Scientist: The target is a PIN domain-containing protein: MKLPKKIIIDTNVPINANLANTPDKIPDNMVDCVYNCVAAIQHVITEKGLVIDSGGEIFKEYMHKLSLTGQNGLGNAFVKWVHDHQWSIPDSDRVEITKEGDSYKEFPNHDGLINFDISDRKFIAVANAHPEKPPILQSTDCKWWGWKDALKEVGVSVYFLCPEYVKEKYKEKIGL

The starting nanobody, numbered sequentially along its chain, is: EVQLVESGGGLVQAGGSLRLSCVASGITDPLGLMAWYRQPPGNERDWVATILRDTTWYADSVKGRFTVSRDNAKNTLYLQMNSLEPEDTATYYCWDNNRRIWGQGTLVTVSS

Predicted starting complex, target first:
Amino acid sequence: MKLPKKIIIDTNVPINANLANTPDKIPDNMVDCVYNCVAAIQHVITEKGLVIDSGGEIFKEYMHKLSLTGQNGLGNAFVKWVHDHQWSIPDSDRVEITKEGDSYKEFPNHDGLINFDISDRKFIAVANAHPEKPPILQSTDCKWWGWKDALKEVGVSVYFLCPEYVKEKYKEKIGL
Amino acid sequence: EVQLVESGGGLVQAGGSLRLSCVASGITDPLGLMAWYRQPPGNERDWVATILRDTTWYADSVKGRFTVSRDNAKNTLYLQMNSLEPEDTATYYCWDNNRRIWGQGTLVTVSS
């Protein structure tokens, strides 16, 4: 797996990385997914290329879903690392996004994204506003598989760490 | 019939080292995700370390002291345990995730 230096991390990535601490509870179809999520977290910490918003919306979601103690999970260790190092992230990689109703000014306008989950729009807004358009790493949210072409049309790249899992779950979601 | 057999346990003084082995026999598919667990006396089985392909992960309590590795040619998983502490006293089990099987365990006793 080859990742660029600058990346945006969806919250499901560290959540799934926590499964690495209970290997016997990892479903068979999640083994590669957990491996890729752990590798992605290790990559972003090593390269120091995490991209987040300047207003703390992404970090707040990390805190709500993961533990700031940094204990009992590799995903928790990632969130503690973000807590401890976020002020060392270059200003250009702490991207300003502006709330506008239930969305963000920087969220792109596209017919295929009208129903994009409100709770996830901050990740898209950050990617769209960043001059380098860094990819967003997604793990298990299969709805993003349905939005991937619309996102590509607006210049937002999604890197699926768990492509076989999300393809399978997306097929189940649309009744195939 | 697939079996996992751990060995290398014993009595060791605090600060000492041990190397555990887990030999997988009767397998027809390559080893995938493999892990070490331990069960301290009177307690639940706790995760220790995992190896998958070229990546390893460790519980916080053993990080920096224990190293998991494997030899695919011998179908053998290893756990190198350094700087042992009395709290490391436990029966150590290997786990084969593909086959969902445990080994029989090997006892490690660390005396102060």
């Amino acid at each position: 797996m080859k990742l660029p230096k600058k990346i945006i991390i969806d919250t499901n990535v560290p959540i799934n990385a926590n499964l690495a601490n209970t290997p016997d509870k990892i479903p068979d179809n999640m083994v590669d997914c957990v491996y890729n999520c752990v590798a992605a977290i290790q990559h972003v910490i090593t390269e120091k290329g995490l991209v987040i918003d300047s207003g703390g919306e992404i970090f707040k979601e990390y805190m709500h879903k993961l533990s700031l103690t940094g204990q009992n999970g590799l995903g928790n260790a990632f969130v503690k690392w973000v807590h401890d190092h976020q002020w060392s992230i270059p200003d250009s990689d702490r991207v300003e996004i502006t709330k506008e109703g239930d969305s963000y000014k920087e969220f792109p306008n596209h017919d295929g994204l009208i129903n994009f989950d409100i709770s996830d729009r901050k990740f898209i807004a950050v990617a769209n506003a960043h001059p380098e358009k860094p990819p967003i790493l997604q793990s298990t949210d299969c709805k993003w598989w349905g939005w991937k072409d619309a996102l590509k049309e607006v210049g937002v790249s999604v890197y699926f760490l768990c492509p076989e899992y999300v393809k399978e779950k997306y097929k189940e979601k649309i009744g195939l | 019939e697939v079996q996992l057999v751990e060995s290398g346990g014993g009595l060791v003084q605090a600060g000492g080292s041990l190397r555990l082995s887990c030999v997988a026999s009767g397998i027809t598919d390559p080893l995938g995700l493999m892990a070490w667990y331990r069960q301290p006396p009177g307690n639940e089985r706790d995760w220790v370390a995992t190896i998958l392909r070229d990546t390893t992960w460790y519980a916080d309590s053993v990080k920096g002291r224990f190293t998991v590795s494997r030899d695919n040619a011998k179908n053998t998983l290893y756990l190198q345990m350094n700087s042992l502490e009395p709290e490391d006293t436990a029966t150590y089990y290997c786990w084969d995730n593909n086959r969902r099987i445990w080994g029989q365990g090997t006892l490690v006793t660390v005396s102060s």

Colleague: All structures and binding effects here are computed, not measured.

Scientist: What does L33I+R100S do? Binder L33 touches target V31, while R100 hydrogen-bonds to the target backbone at D24 and I26 and forms a salt bridge with D28.

Colleague: Predicted binding is greatly reduced, and no reliable pose emerges. Serine is probably too short to replace arginine's bonds, though either replacement could contribute.

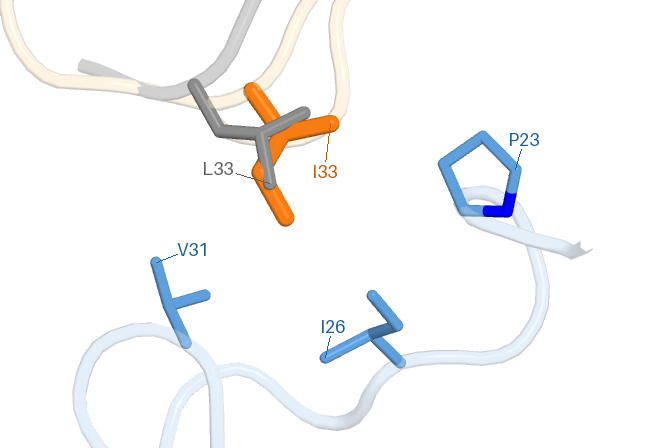
L33I beside target P23, I26 and V31, with the old side chain gray, the new one orange and target residues blue. Here and below, any dashes link polar atoms that lie close in one sampled model; the text counts only contacts that most of the models share.

Scientist: And W95L+R100K? Binder W95 rests against target D24, which R100 also contacts.

Colleague: Predicted binding is essentially unchanged, so the parent stays. L95 still meets target D24, and K100 keeps the D28 salt bridge without the backbone bonds. Retaining the charge may be enough.

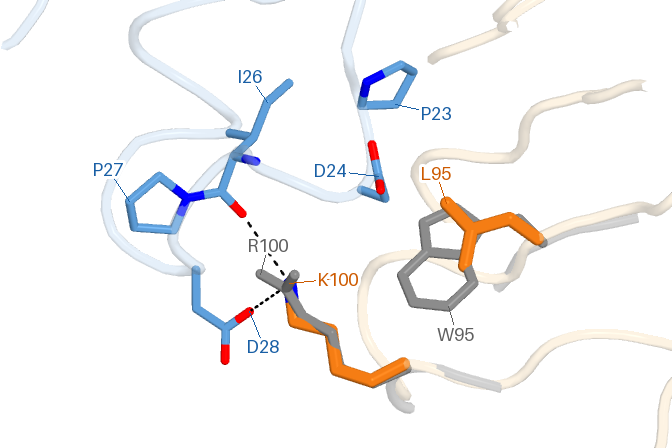
W95L+R100K with target P23, D24, I26 and D28.

Scientist: What about T50V+W57F? Binder T50 touches target P23, and W57 covers target A20, V38 and L74.

Colleague: The predicted effect is strongly negative. Valine removes a hydroxyl and phenylalanine shrinks the ring, but without a dependable pose, contacts cannot tell us which matters.

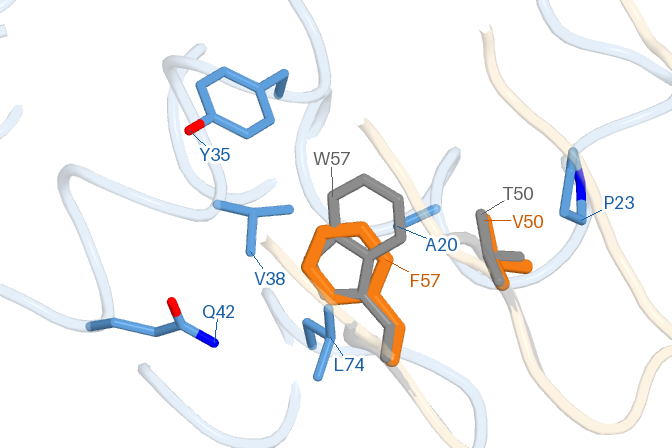
T50V+W57F laid onto the parent's pose, near target A20, P23, V38 and L74.

Scientist: Take R100L alone, at the arginine that bonds to target D24, I26 and D28.

Colleague: Predicted binding falls sharply, and the nanobody cannot be placed with confidence. Leucine's side chain offers neither charge nor hydrogen bonds, which this acidic stretch apparently needs.

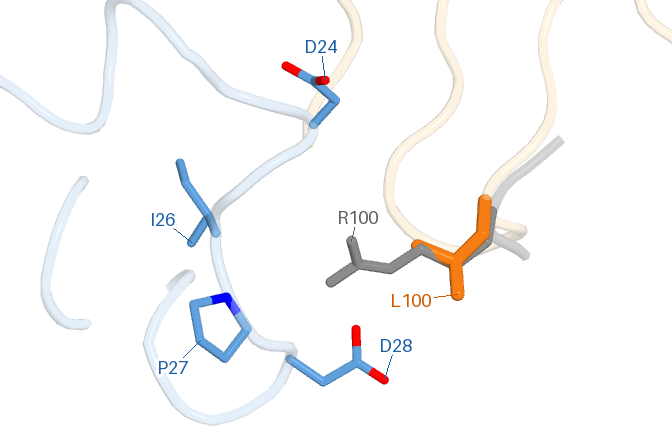
R100L near target D24, I26, P27 and D28.

Scientist: How does N97H fare? This CDR3 asparagine only grazes target P23, D24, I26, D28 and V31.

Colleague: Predicted binding is improved, and this mutant becomes the parent. H97 hydrogen-bonds to the target's I26 backbone and lies against I26 and D28, although binder T50 loses its contact with target P23. The ring probably fills space that asparagine leaves open.

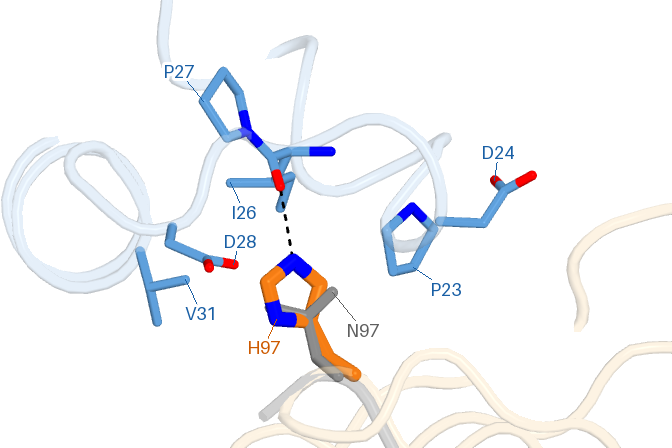
N97H among target P23, D24, I26, D28 and V31.

Scientist: What happens with G32E+W57F? Binder G32 has no steady partner, and W57 now touches target A20, Y35, V38 and L74.

Colleague: The predicted effect is positive, so both replacements carry forward. E32 reaches target V31, despite sitting near the like-charged D32. F57 keeps target A20 and V38, and binder T50 gains a hydrogen bond to the A20 backbone. Binder R53 and D54 add packing against target D32 and Y35, respectively. CDR2 may be seated better, but neither replacement can take sole credit. Since F57 is acceptable here, T50V looks the likelier cause of the earlier loss.

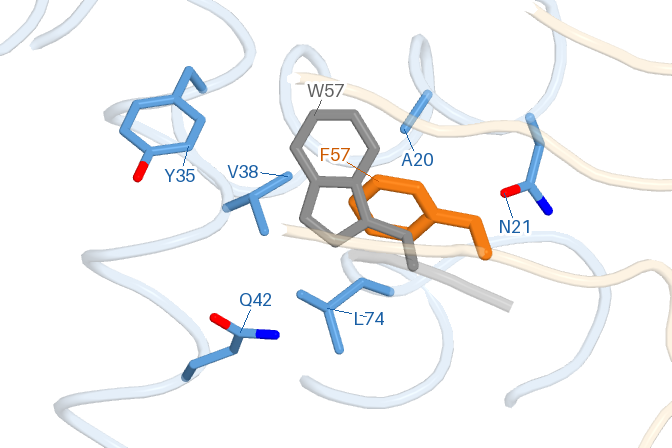
W57F facing target A20, Y35, V38 and L74.

Scientist: And R53Y? Binder R53 lies against target D32 and Y35, forming a salt bridge with D32.

Colleague: Predicted binding stays about level, and the parent is kept. Y53 hydrogen-bonds to target D32 and still meets Y35, which may compensate for the missing charge.

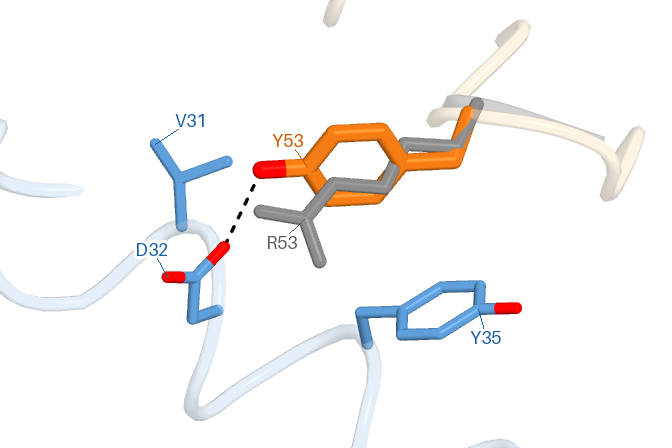
R53Y beside target V31, D32 and Y35.

Scientist: What about R53K+R100K, at the arginines paired with target D32 and D28?

Colleague: The predicted effect is roughly neutral, so both arginines stay. The lysines preserve both salt bridges, though K100 lacks the backbone bonds. Charge again seems to be the main requirement at binder position 100.

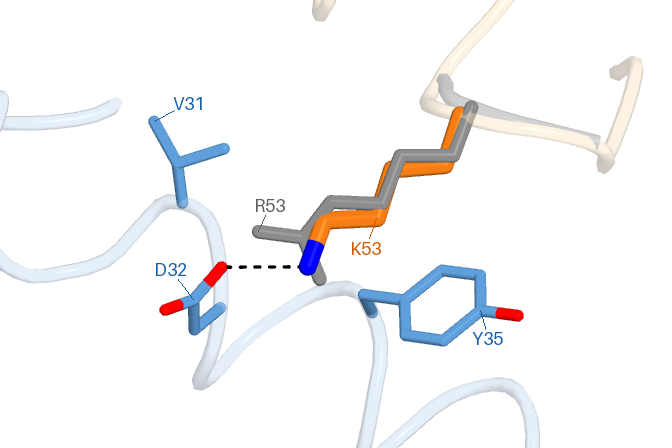
R53K beside target V31, D32 and Y35.

Scientist: Consider L33F+W95Y. In this parent, L33 only brushes target P23, I26 and V31, and W95 contacts target D24.

Colleague: There is a large reduction in predicted binding. F33 engages all three of those neighbors, and Y95 meets target P23 and D24. However, binder Y37 loses its bond to the D24 backbone, and binder R53 and D54 lose some packing. The new rings may push other contacts out of place.

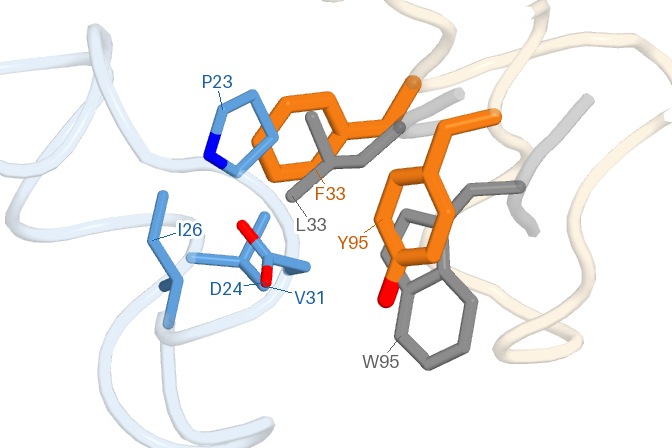
L33F+W95Y with target P23, D24, I26 and V31.

Scientist: And T50F+L52V? Binder T50 bonds to the target's A20 backbone and touches P23, while L52 sits against target V34 and Y35.

Colleague: Predicted binding is much reduced. The pose shifts, with F50 against target A20, Y35 and V38, and V52 retaining only Y35. Binder Y37 loses its hydrogen bonds to target D24 and bonds to the A20 backbone instead. Phenylalanine may be too bulky for the original fit, though its effect is not isolated.

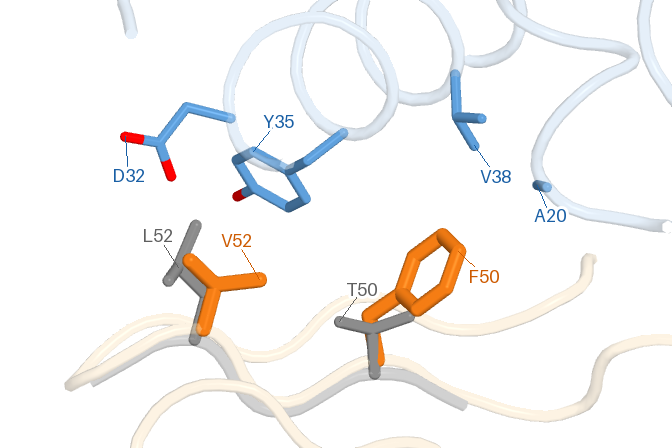
T50F+L52V near target A20, Y35 and V38, with the parent laid onto the new pose.

Scientist: What does H97R+R100Q do? Both old residues bond to the target's I26 backbone, and R100 also holds target D24 and D28.

Colleague: Its predicted effect is strongly negative. R97 bonds to the target backbone at I26 and P27, pairs with D28 and touches V31, while Q100 makes no lasting contact. A charge at binder position 97 apparently cannot stand in for one at 100.

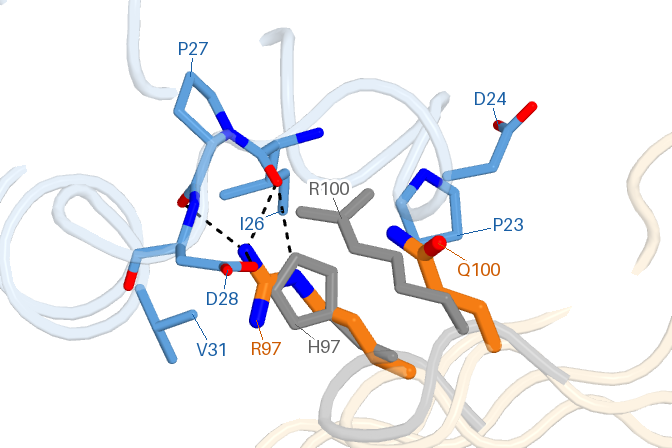
H97R+R100Q with target D24, I26, P27, D28 and V31.

Scientist: How about T55K+N98L? Binder T55 skims target Y35, V38 and Q42, and N98 has no consistent contact.

Colleague: Predicted binding improves, making this mutant the parent. K55 lies along target Y35, V38 and A39 and hydrogen-bonds to Q42, while L98 finds no steady partner. Lysine's long carbon chain and polar tip plausibly suit this helix, but the two replacements arrive together.

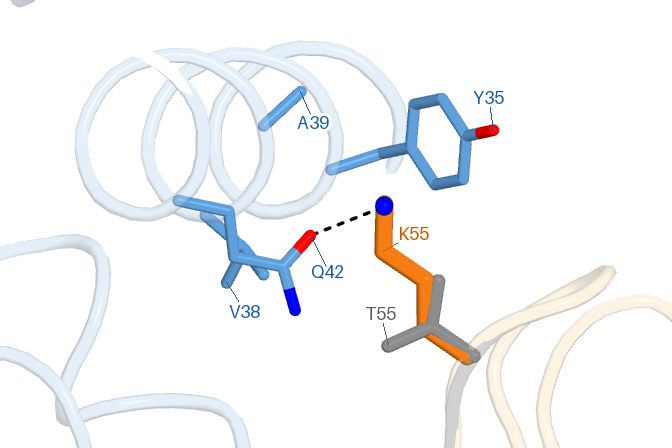
T55K beside target Y35, V38, A39 and Q42.

Scientist: And T50I+F57W? Binder T50 still engages target A20 and P23, and F57 touches target A20 and V38.

Colleague: Predicted binding drops steeply. I50 now meets target Y35, and W57 moves to target D32 and Y35, bonding to N36. Isoleucine lacks threonine's hydroxyl, as do valine and phenylalanine, so the common problem may be losing a small polar residue at binder position 50.

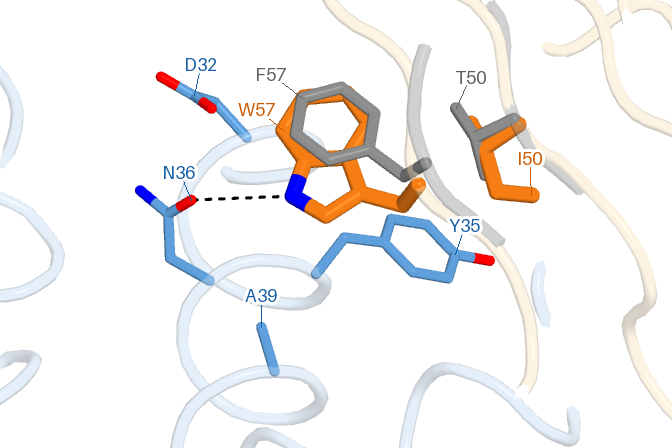
T50I+F57W near target D32, Y35, N36 and A39, with the parent laid onto the new pose.

Scientist: What about K55L, at the lysine spanning target Y35, V38, A39 and Q42?

Colleague: The predicted effect is negative. L55 keeps target Y35 and V38 but loses A39 and the Q42 hydrogen bond, suggesting that lysine's reach and amino group matter.

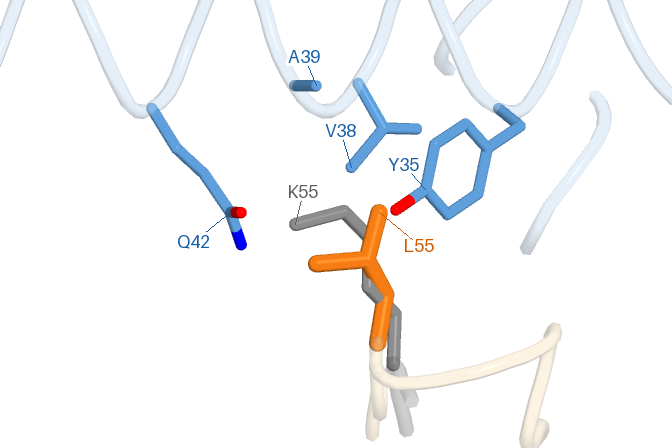
K55L beside target Y35, V38, A39 and Q42.

Scientist: And R53H+R100Y? Binder R53 contacts target D32 and Y35, and R100 bonds to target D24, I26 and D28.

Colleague: Predicted binding is greatly reduced, with no trustworthy pose. Because binder position 53 tolerates uncharged tyrosine, the lost charge at 100 is the likelier cause.

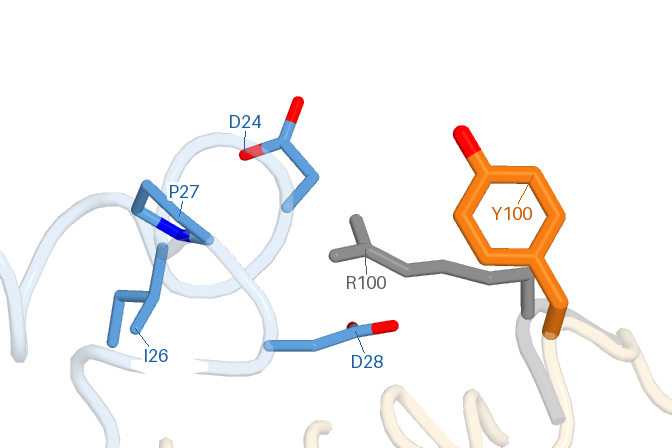
R100Y laid onto the parent's pose, near target D24, I26, P27 and D28.

Scientist: Which design is best overall?

Colleague: The one carrying G32E+T55K+W57F+N97H+N98L, with a confidently modelled interface and predicted binding greatly improved over the start: EVQLVESGGGLVQAGGSLRLSCVASGITDPLELMAWYRQPPGNERDWVATILRDKTFYADSVKGRFTVSRDNAKNTLYLQMNSLEPEDTATYYCWDHLRRIWGQGTLVTVSS

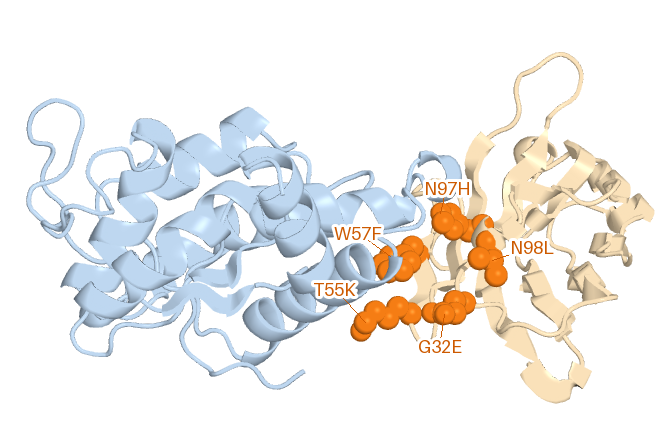
The final complex, with the target pale blue, the binder pale orange and side chains that differ from the start as orange spheres.

Scientist: What does this target want from a binder?

Colleague: In CDR3, the predictions favor arginine or lysine at 100 for target D28, and histidine at 97 for the target's I26 backbone. In CDR2, they favor small, polar threonine at 50, lysine at 55 reaching target Q42, and a side chain at 53 that bonds to target D32 while touching Y35. Binder F57 covers target A20 and V38, and binder Y37, W47 and W95 surround target P23 and D24.

They argue against removing the charge at binder position 100 or making 55 purely hydrophobic. Paired replacements also caution against hydrophobic residues at 50, and against new rings that add contact at the expense of binder Y37's hydrogen bonds to target D24.